Client: The site on this Enterococcus flagellar FliJ protein is helical and rich in acidic side chains, with basic and hydrophobic ones among them. How can an antibody Fv satisfy the charges while covering the nonpolar surface?

The target sequence is: MDKELFGLRMKVEETEEELNELKKSVGEIPFAYEACQKAINQQKEIWERVLHFSKGTDSERQVYQKLEALEDKQRKFTRAFSMADEEIEKELADRKARYERAEQLFEKGRREVLDENNV

The starting Fv is: VH: QVQLKESGPGLVAPSQSLSITCTVSGFSLTSYAVHWVRQPPGKGLEWLGMMSESGSPYYNSALKSRLSISKDNSKSQVFLKMNSLQTDDTAMYYCASGTERAPSPMVYWGQGTSVTVSS VL: DIVMTQSPSSLAMSVGQKVTMNCKSSQSLRFTKSLFSKLAWYQQKPGQSPKLLIYFTLLRHSGVPDRFIGSGSGTDFTLTISSVEAEDLADYFCQQNYNNVYTFGGGTKVEIK

Co-folded model of the target and the binder:
Amino acid sequence: MDKELFGLRMKVEETEEELNELKKSVGEIPFAYEACQKAINQQKEIWERVLHFSKGTDSERQVYQKLEALEDKQRKFTRAFSMADEEIEKELADRKARYERAEQLFEKGRREVLDENNV
Amino acid sequence: QVQLKESGPGLVAPSQSLSITCTVSGFSLTSYAVHWVRQPPGKGLEWLGMMSESGSPYYNSALKSRLSISKDNSKSQVFLKMNSLQTDDTAMYYCASGTERAPSPMVYWGQGTSVTVSS
Amino acid sequence: DIVMTQSPSSLAMSVGQKVTMNCKSSQSLRFTKSLFSKLAWYQQKPGQSPKLLIYFTLLRHSGVPDRFIGSGSGTDFTLTISSVEAEDLADYFCQQNYNNVYTFGGGTKVEIK
């Protein structure tokens, strides 16, 4: 077996595994986002209902403070996922490019071996 | 196993009210939202509204003045009421829900109940 | 409410052909910066309830064949059937679930020649 061609094939397999591992992790992001968003939304619904019954009472200001804290939590959650998204897209593109380059080099090497053997 | 089943009157006179019940099994109404969707014969799907797991209803804006959605968690039932029916309210009426993992799309659908509005 | 516009309204294809249908929203459905939007695709075969095919623009629901491919971002979305089969005779609907008021597109009817 040609050592150089075997090394090129191993690189294709390595880069493919790295790409697929990231793809699997990326596919989980929307589920994690939905779970966190659902939890925040459920709390907002509860406190908006409490607000409806607290209008004109001594508790009204405290209920508004709770709703404001939930909006701050919403903003922090949204920012955290948004900040990661650009880096994840960049890393996905980088791993795809490494895989495609490895595949091109392996195919070039395989073609050269076939041409040399002419069989 | 998750199941949803619609039960409705079949035939309703114009200007009367429609009442349809969605009975669910295999999940708790405190865990998942339930949606109402209708489809006039030979036409597309129209979202009517939903009942959230926390007990808040949401409605199609064009139909909001005629719709009321409520639920009874202990009976595993969601109720759709539509007032002032006209012949163009003739449709198949569906209820649907998401899943724990995918709460936003409508994954589980009932088989639908046909409602005809005619004199 | 967010308006969803589908095209074409109908098309007819031979088995094995690639089918492409489009969905446009009146506002962005993006919930992360670049990868995912709150857009689902449903298939409805004659006489049946709708079935979920694709959600988050890209992800196939369990049991959906690999020939169904969702793509797009923001406001412009595409459902592709890479090699259509006879059982794909159906109406196809896109649907946004970006907010608490959902909307469907008008549908695309796929017929087999």
């Amino acid at each position: 077996m040609d050592k150089e061609l075997f090394g090129l094939r191993m690189k294709v397999e390595e880069t493919e595994e790295e790409l697929n591992e990231l793809k699997k992790s990326v596919g989980e992001i929307p589920f994690a986002y939905e779970a966190c968003q659902k939890a925040i939304n459920q709390q907002k619904e509860i406190w908006e209902r409490v607000l409806h019954f607290s209008k004109g009472t001594d508790s009204e200001r405290q209920v508004y403070q709770k709703l404001e804290a939930l909006e701050d939590k919403q903003r922090k959650f949204t920012r955290a996922f948004s900040m990661a998204d650009e880096e994840i897209e960049k890393e996905l593109a980088d791993r795809k490019a490494r895989y495609e380059r490895a595949e091109q080099l392996f195919e070039k090497g395989r073609r050269e071996v076939l041409d040399e053997n002419n069989v | 196993q998750v199941q949803l089943k619609e039960s409705g009157p079949g035939l309703v006179a114009p200007s009367q009210s429609l009442s349809i019940t969605c009975t669910v099994s295999g999940f708790s109404l405190t865990s998942y939202a339930v949606h109402w969707v209708r489809q006039p014969p030979g036409k597309g799907l129209e979202w009517l509204g939903m009942m959230s797991e926390s007990g808040s209803p949401y409605y199609n804006s064009a139909l909001k003045s005629r719709l009321s959605i409520s639920k009874d968690n202990s009976k595993s039932q969601v109720f759709l009421k539509m007032n002032s029916l006209q012949t163009d309210d003739t449709a198949m009426y569906y209820c649907a829900s998401g899943t724990e993992r995918a709460p936003s799309p409508m994954v589980y659908w009932g088989q639908g109940t046909s409602v005809t509005v005619s004199s | 409410d967010i308006v969803m516009t589908q095209s074409p309204s109908s098309l007819a294809m031979s088995v094995g052909q690639k089918v492409t249908m489009n969905c446009k929203s009146s506002q962005s459905l993006r919930f992360t910066k670049s990868l995912f939007s709150k857009l689902a695709w449903y298939q409805q075969k004659p006489g049946q309830s709708p079935k979920l095919l694709i959600y988050f623009t890209l992800l196939r629901h369990s049991g959906v064949p690999d020939r169904f491919i969702g793509s797009g971002s923001g406001t412009d979305f595409t459902l592709t059937i890479s090699s259509v089969e006879a059982e794909d005779l159906a109406d196809y609907f896109c649907q946004q679930n970006y907010n608490n008021v959902y909307t469907f597109g008008g549908g695309t009817k796929v017929e087999i020649k």

Consultant: We can take that position by position. All structures and outcomes here are computed, with each effect coming from a comparison of predicted interfaces rather than a measurement. HC and LC mark the heavy and light chains, each numbered sequentially, and unprefixed residues belong to the target. Every step is compared with the baseline, the best design so far.

Client: What does LC Ser34→Phe do in CDR-L1?

Consultant: It is far inferior by the score. LC Ser34 hydrogen-bonds to Asp85 through both side chain and backbone, whereas the variant has no reliable pose. A bulky ring without a hydroxyl is probably a poor partner for that carboxylate.

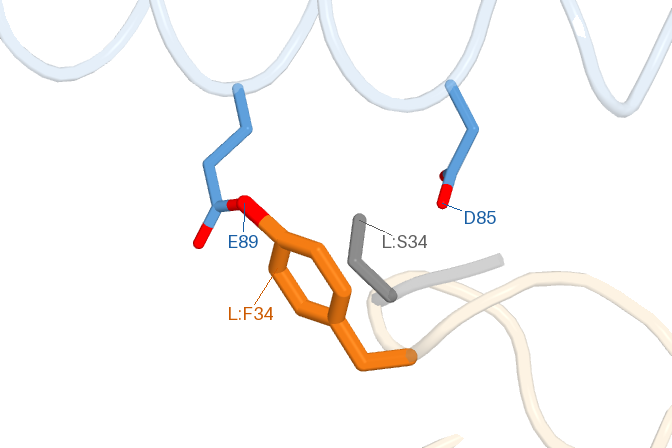
LC Ser34→Phe is shown near Asp85 and Glu89, with the old side chain gray, the new one orange and target residues blue. The close-ups each come from a single predicted structure, whose polar contacts are dashed; the text goes by what most predictions agree on, which may be fewer bonds.

Client: What about HC Ser54→Thr in CDR-H2, together with LC Leu35→Arg in CDR-L1?

Consultant: The modelled interaction gets stronger, and both enter the baseline. HC Thr54 keeps the serine's hydrogen bond to Glu45 and backbone bond to Arg49, while its packing shifts from Glu45 to Gln42. LC Leu35 only grazes the target, but arginine forms a salt bridge with Glu89. Elsewhere, LC Phe56 gains contact with Phe31, and HC Pro103 loses contact with Glu34. Pairing a charge with an acidic neighbour plausibly helps, though neither substitution can be credited alone.

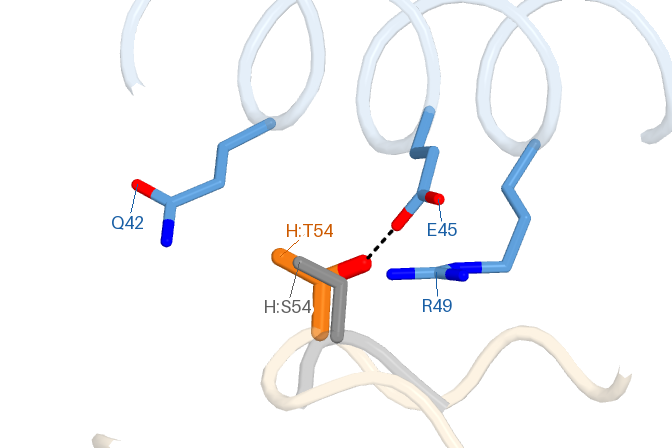
HC Ser54→Thr is shown with Gln42, Glu45 and Arg49.

Client: And HC Ser52→Thr with LC Leu59→Met?

Consultant: That pair underperforms badly in silico. In the baseline, HC Ser52 hydrogen-bonds to Glu45, and LC Leu59 in CDR-L2 rests against Phe31. The variant cannot be placed with confidence, so its contacts offer no explanation. Both substitutions look conservative, but at least one of these positions may be sensitive to shape.

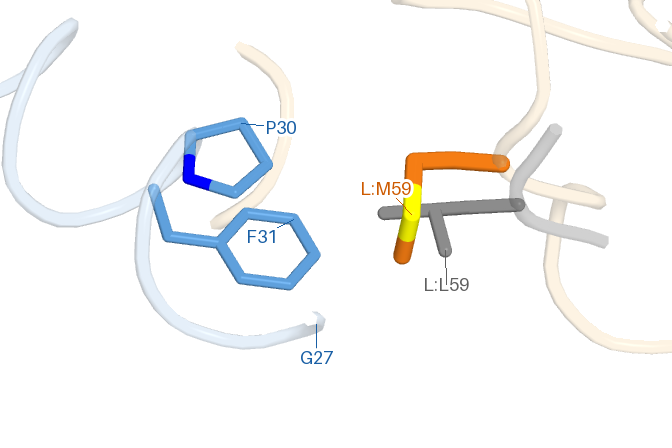
LC Leu59→Met is shown beside Gly27, Pro30 and Phe31.

Client: How does HC Thr54→Gln fare?

Consultant: It comes out behind in the prediction. Glutamine lies against Gln42 and Glu45 but lacks the threonine's hydrogen bonds to Glu45 and Arg49. HC Glu53 also stops packing against Gln42, and HC Tyr58 against Glu45. The longer side chain seems to put its polar group out of position.

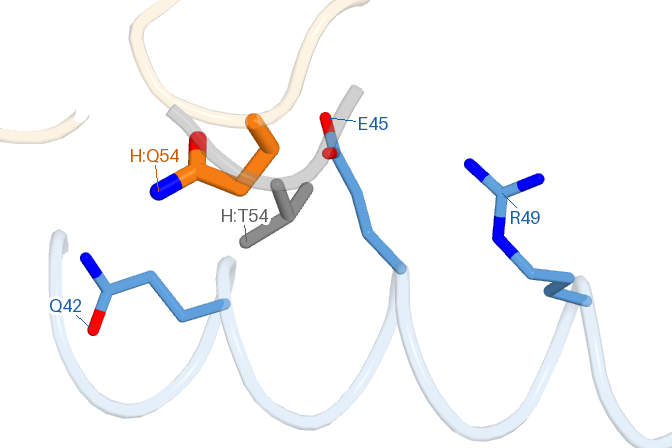
HC Thr54→Gln is shown among Gln42, Glu45 and Arg49.

Client: In CDR-H3, what follows from HC Arg101→Asn and HC Ser104→Thr?

Consultant: The predicted effect is strongly negative, and no trustworthy pose emerges. HC Arg101 normally forms a salt bridge with Glu28 and leans on Phe31, while HC Ser104 hydrogen-bonds to Glu34. Asparagine has neither the charge nor the reach of arginine, which makes it a suspect, but the threonine could contribute too.

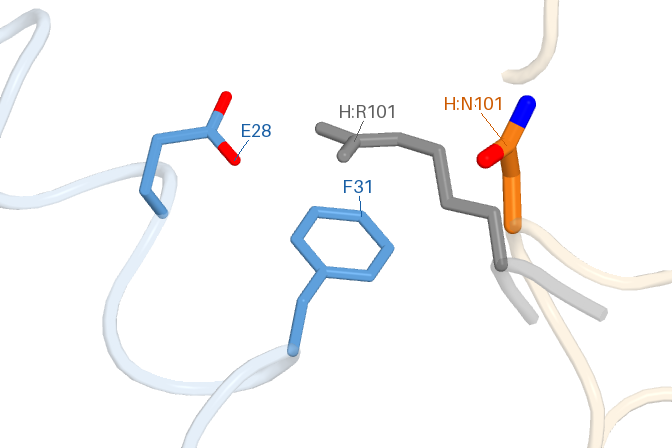
HC Arg101→Asn is overlaid on the earlier design's pose, near Glu28 and Phe31.

Client: Suppose the step is LC Phe31→Tyr, in CDR-L1?

Consultant: The modelled interaction gets much weaker. Phenylalanine touches Pro30 and Tyr33, and tyrosine keeps only Tyr33, although HC Pro103 regains Glu34. The added hydroxyl may sit poorly in these nonpolar surroundings, but the contacts do not fully explain so large a drop.

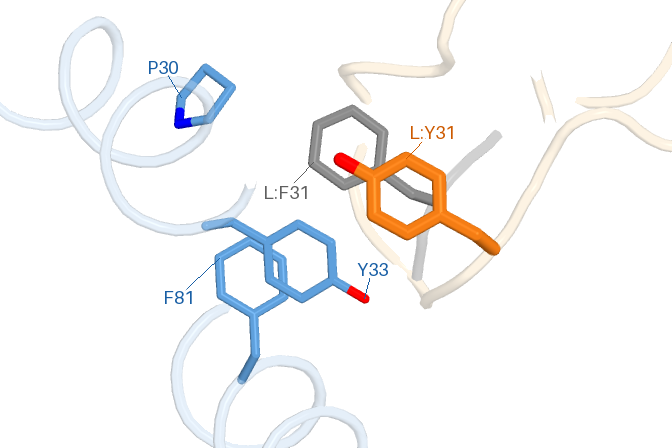
LC Phe31→Tyr is shown with Pro30, Tyr33 and Phe81.

Client: What happens with HC Gly55→Asp and LC Arg35→Ser?

Consultant: Together they fall far behind in the prediction, leaving the binding pose uncertain. Serine cannot reproduce the salt bridge from LC Arg35 to Glu89. HC Gly55 only brushes Arg49, but its CDR-H2 turn may need glycine's flexibility. Either substitution could be responsible.

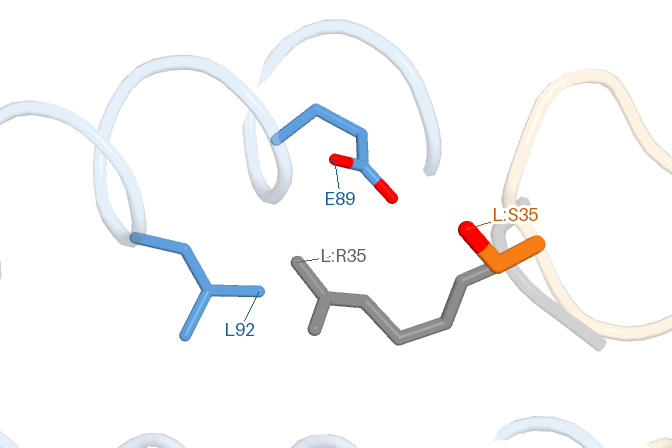
LC Arg35→Ser is shown next to Glu89 and Leu92.

Client: And LC Tyr55→Phe, in the framework?

Consultant: The prediction is essentially unchanged, so the baseline keeps tyrosine. Both rings lie against the target's Phe31, suggesting that the hydroxyl adds little there.

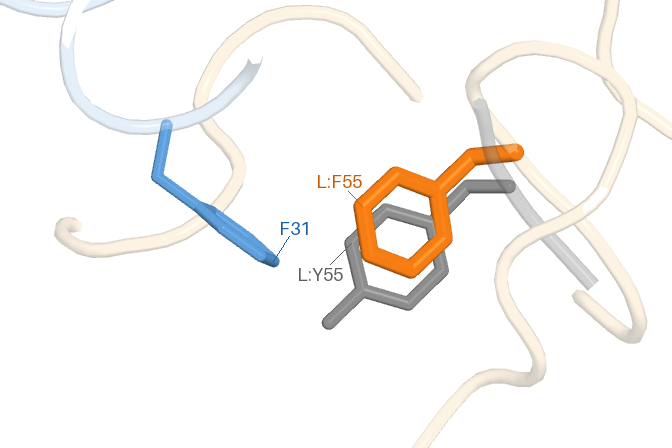
LC Tyr55→Phe is shown beside the target's Phe31.

Client: How about HC Pro103→Asp with LC Thr32→Leu?

Consultant: By the score, this variant is greatly inferior. The baseline sets HC Pro103 against Lys38 and LC Thr32 against Phe81, but the variant has no dependable placement. Aspartate might loosen CDR-H3 and bring negative charge near Glu34, or leucine might crowd its spot. This step cannot separate those explanations.

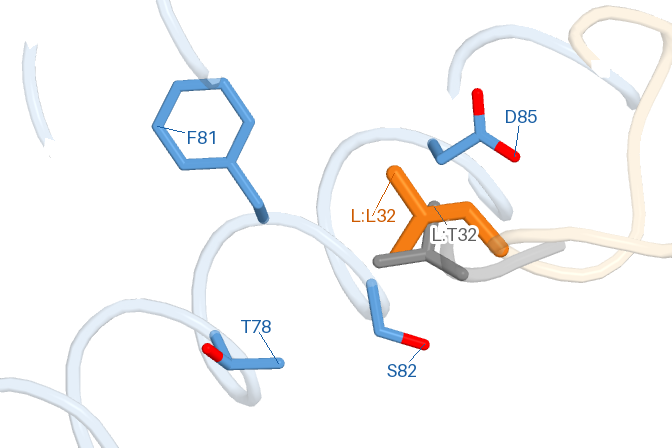
LC Thr32→Leu is shown with Thr78, Phe81, Ser82 and Asp85.

Client: What do HC Tyr32→Leu in CDR-H1 and HC Thr54→Ile give?

Consultant: They underperform in silico. HC Tyr32 skims Lys38, while leucine makes no lasting contact. HC Ile54 packs against Gln42 and Glu45 and keeps the backbone bond to Arg49, but has no hydroxyl for Glu45. New hydrogen bonds join the HC Gly55 backbone to Arg49 and HC Ser56 to Glu45. However, packing is lost between HC Tyr58 and Glu45, LC Phe31 and Pro30, and LC Phe56 and Phe31. The result fits a preference for a small hydroxyl residue at HC 54, without isolating it.

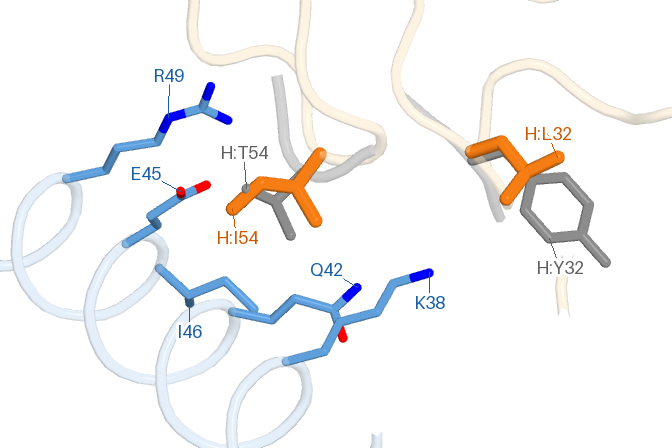
HC Thr54→Ile and HC Tyr32→Leu are shown with Lys38, Gln42, Glu45 and Arg49.

Client: And HC Thr54→Pro combined with LC Phe36→His?

Consultant: Here the predicted effect is large and negative, with no credible pose. Proline removes the hydroxyl that meets Glu45 and constrains the backbone that meets Arg49. Histidine puts a more polar ring where LC Phe36 covers Val26 and Pro30. Either could plausibly disrupt the fit.

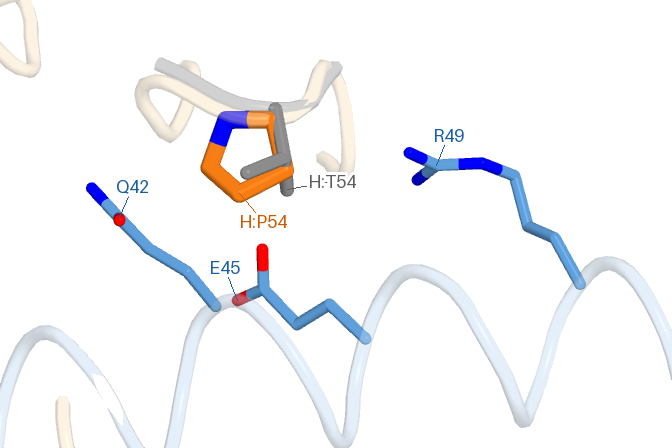
HC Thr54→Pro is overlaid on the earlier design's pose, with Gln42, Glu45 and Arg49.

Client: What comes of LC Lys33→Leu with LC Tyr55→His?

Consultant: This pair outperforms the baseline in silico, and both are carried forward. LC Lys33 has a salt bridge with Glu86, which leucine trades for packing against Ile29 and Asp85. LC His55 still touches Phe31. Further contacts appear between LC Thr32 and Tyr33, LC Arg35 and Leu92, and LC Leu59 and Gly27, while HC Tyr58 stops packing against Glu45. Wider nonpolar contact may outweigh an exposed salt bridge, though the credit belongs to the pair.

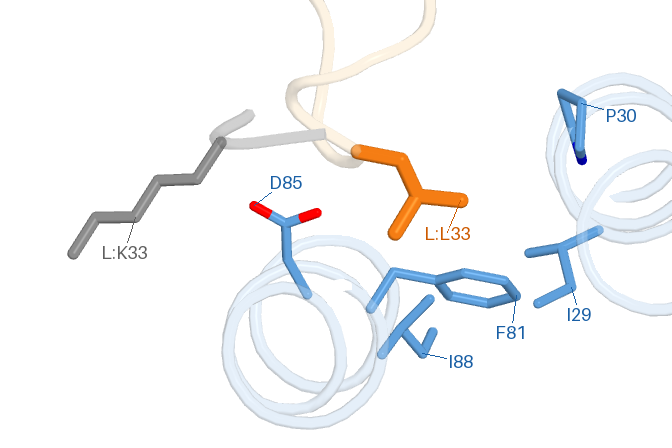
LC Lys33→Leu is shown near Ile29, Pro30, Phe81 and Asp85, with the old binder overlaid on the new pose.

Client: What does LC Lys38→Asn do in CDR-L1?

Consultant: It makes the modelled interaction far weaker. The lysine forms a salt bridge with Glu34, and with the shorter, neutral asparagine no pose is convincing. Since this is the only substitution, that charge pair is probably an anchor.

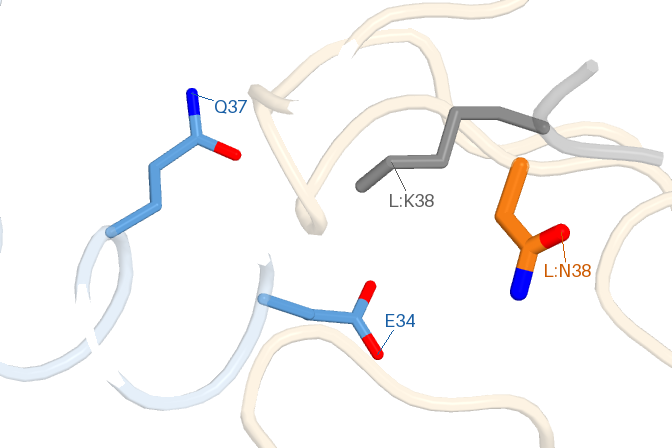
LC Lys38→Asn is overlaid on the earlier design's pose, near Glu34 and Gln37.

Client: And HC Pro105→His in CDR-H3?

Consultant: It comes out ahead in the prediction and joins the baseline. Neither residue touches the target consistently, so contacts do not explain the gain. An indirect effect on loop shape is possible.

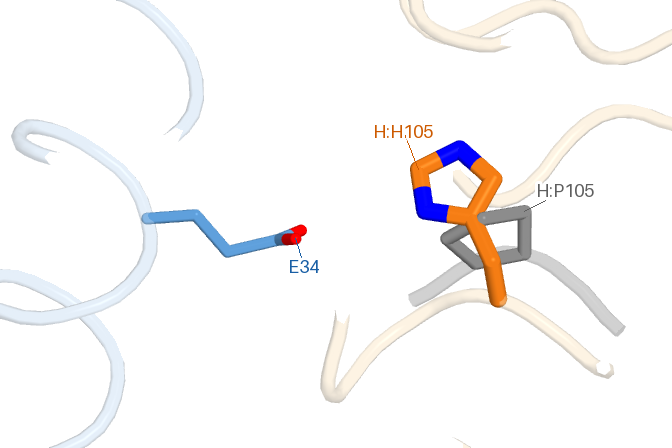
HC Pro105→His is shown with Glu34.

Client: Which design is best overall?

Consultant: The one carrying HC Ser54→Thr, HC Pro105→His, LC Lys33→Leu, LC Leu35→Arg and LC Tyr55→His. It is far superior to the start by the score, and its interface is confidently predicted, although real binding is unknown.

Its sequence is: VH: QVQLKESGPGLVAPSQSLSITCTVSGFSLTSYAVHWVRQPPGKGLEWLGMMSETGSPYYNSALKSRLSISKDNSKSQVFLKMNSLQTDDTAMYYCASGTERAPSHMVYWGQGTSVTVSS VL: DIVMTQSPSSLAMSVGQKVTMNCKSSQSLRFTLSRFSKLAWYQQKPGQSPKLLIHFTLLRHSGVPDRFIGSGSGTDFTLTISSVEAEDLADYFCQQNYNNVYTFGGGTKVEIK

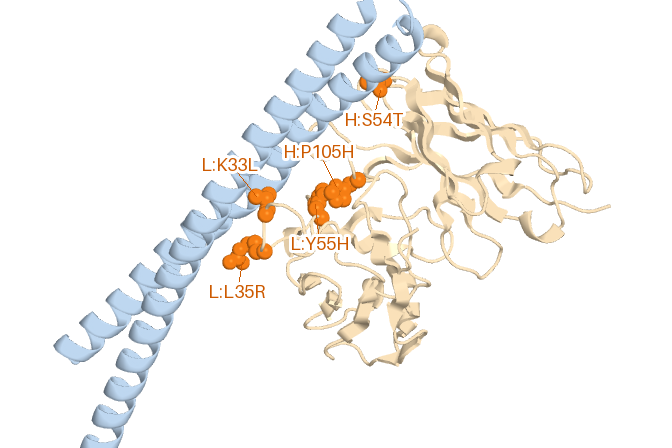
The whole final complex is shown with the target pale blue, the binder pale orange and side chains that differ from the start as orange spheres.

Client: So what does this target want from a binder?

Consultant: The predictions favor long, positive side chains facing its glutamates: LC Lys38 for Glu34 and, on evidence from paired substitutions, HC Arg101 for Glu28 and LC Arg35 for Glu89. They favor small hydroxyl residues at LC 34 for Asp85, HC 52 and 54 for Glu45, and HC 104 for Glu34.

The surface from Val26 to Tyr33 suits nonpolar cover from LC Phe31, Leu33, Phe36, Phe56 and Leu59, while LC 55 accepts several kinds of ring. Histidine is favored over proline at HC 105 for unclear reasons.

The predictions argue against shortening and neutralizing those basic side chains, putting larger residues in place of the small hydroxyl ones at LC 34 or HC 54, and adding a hydroxyl to LC Phe31.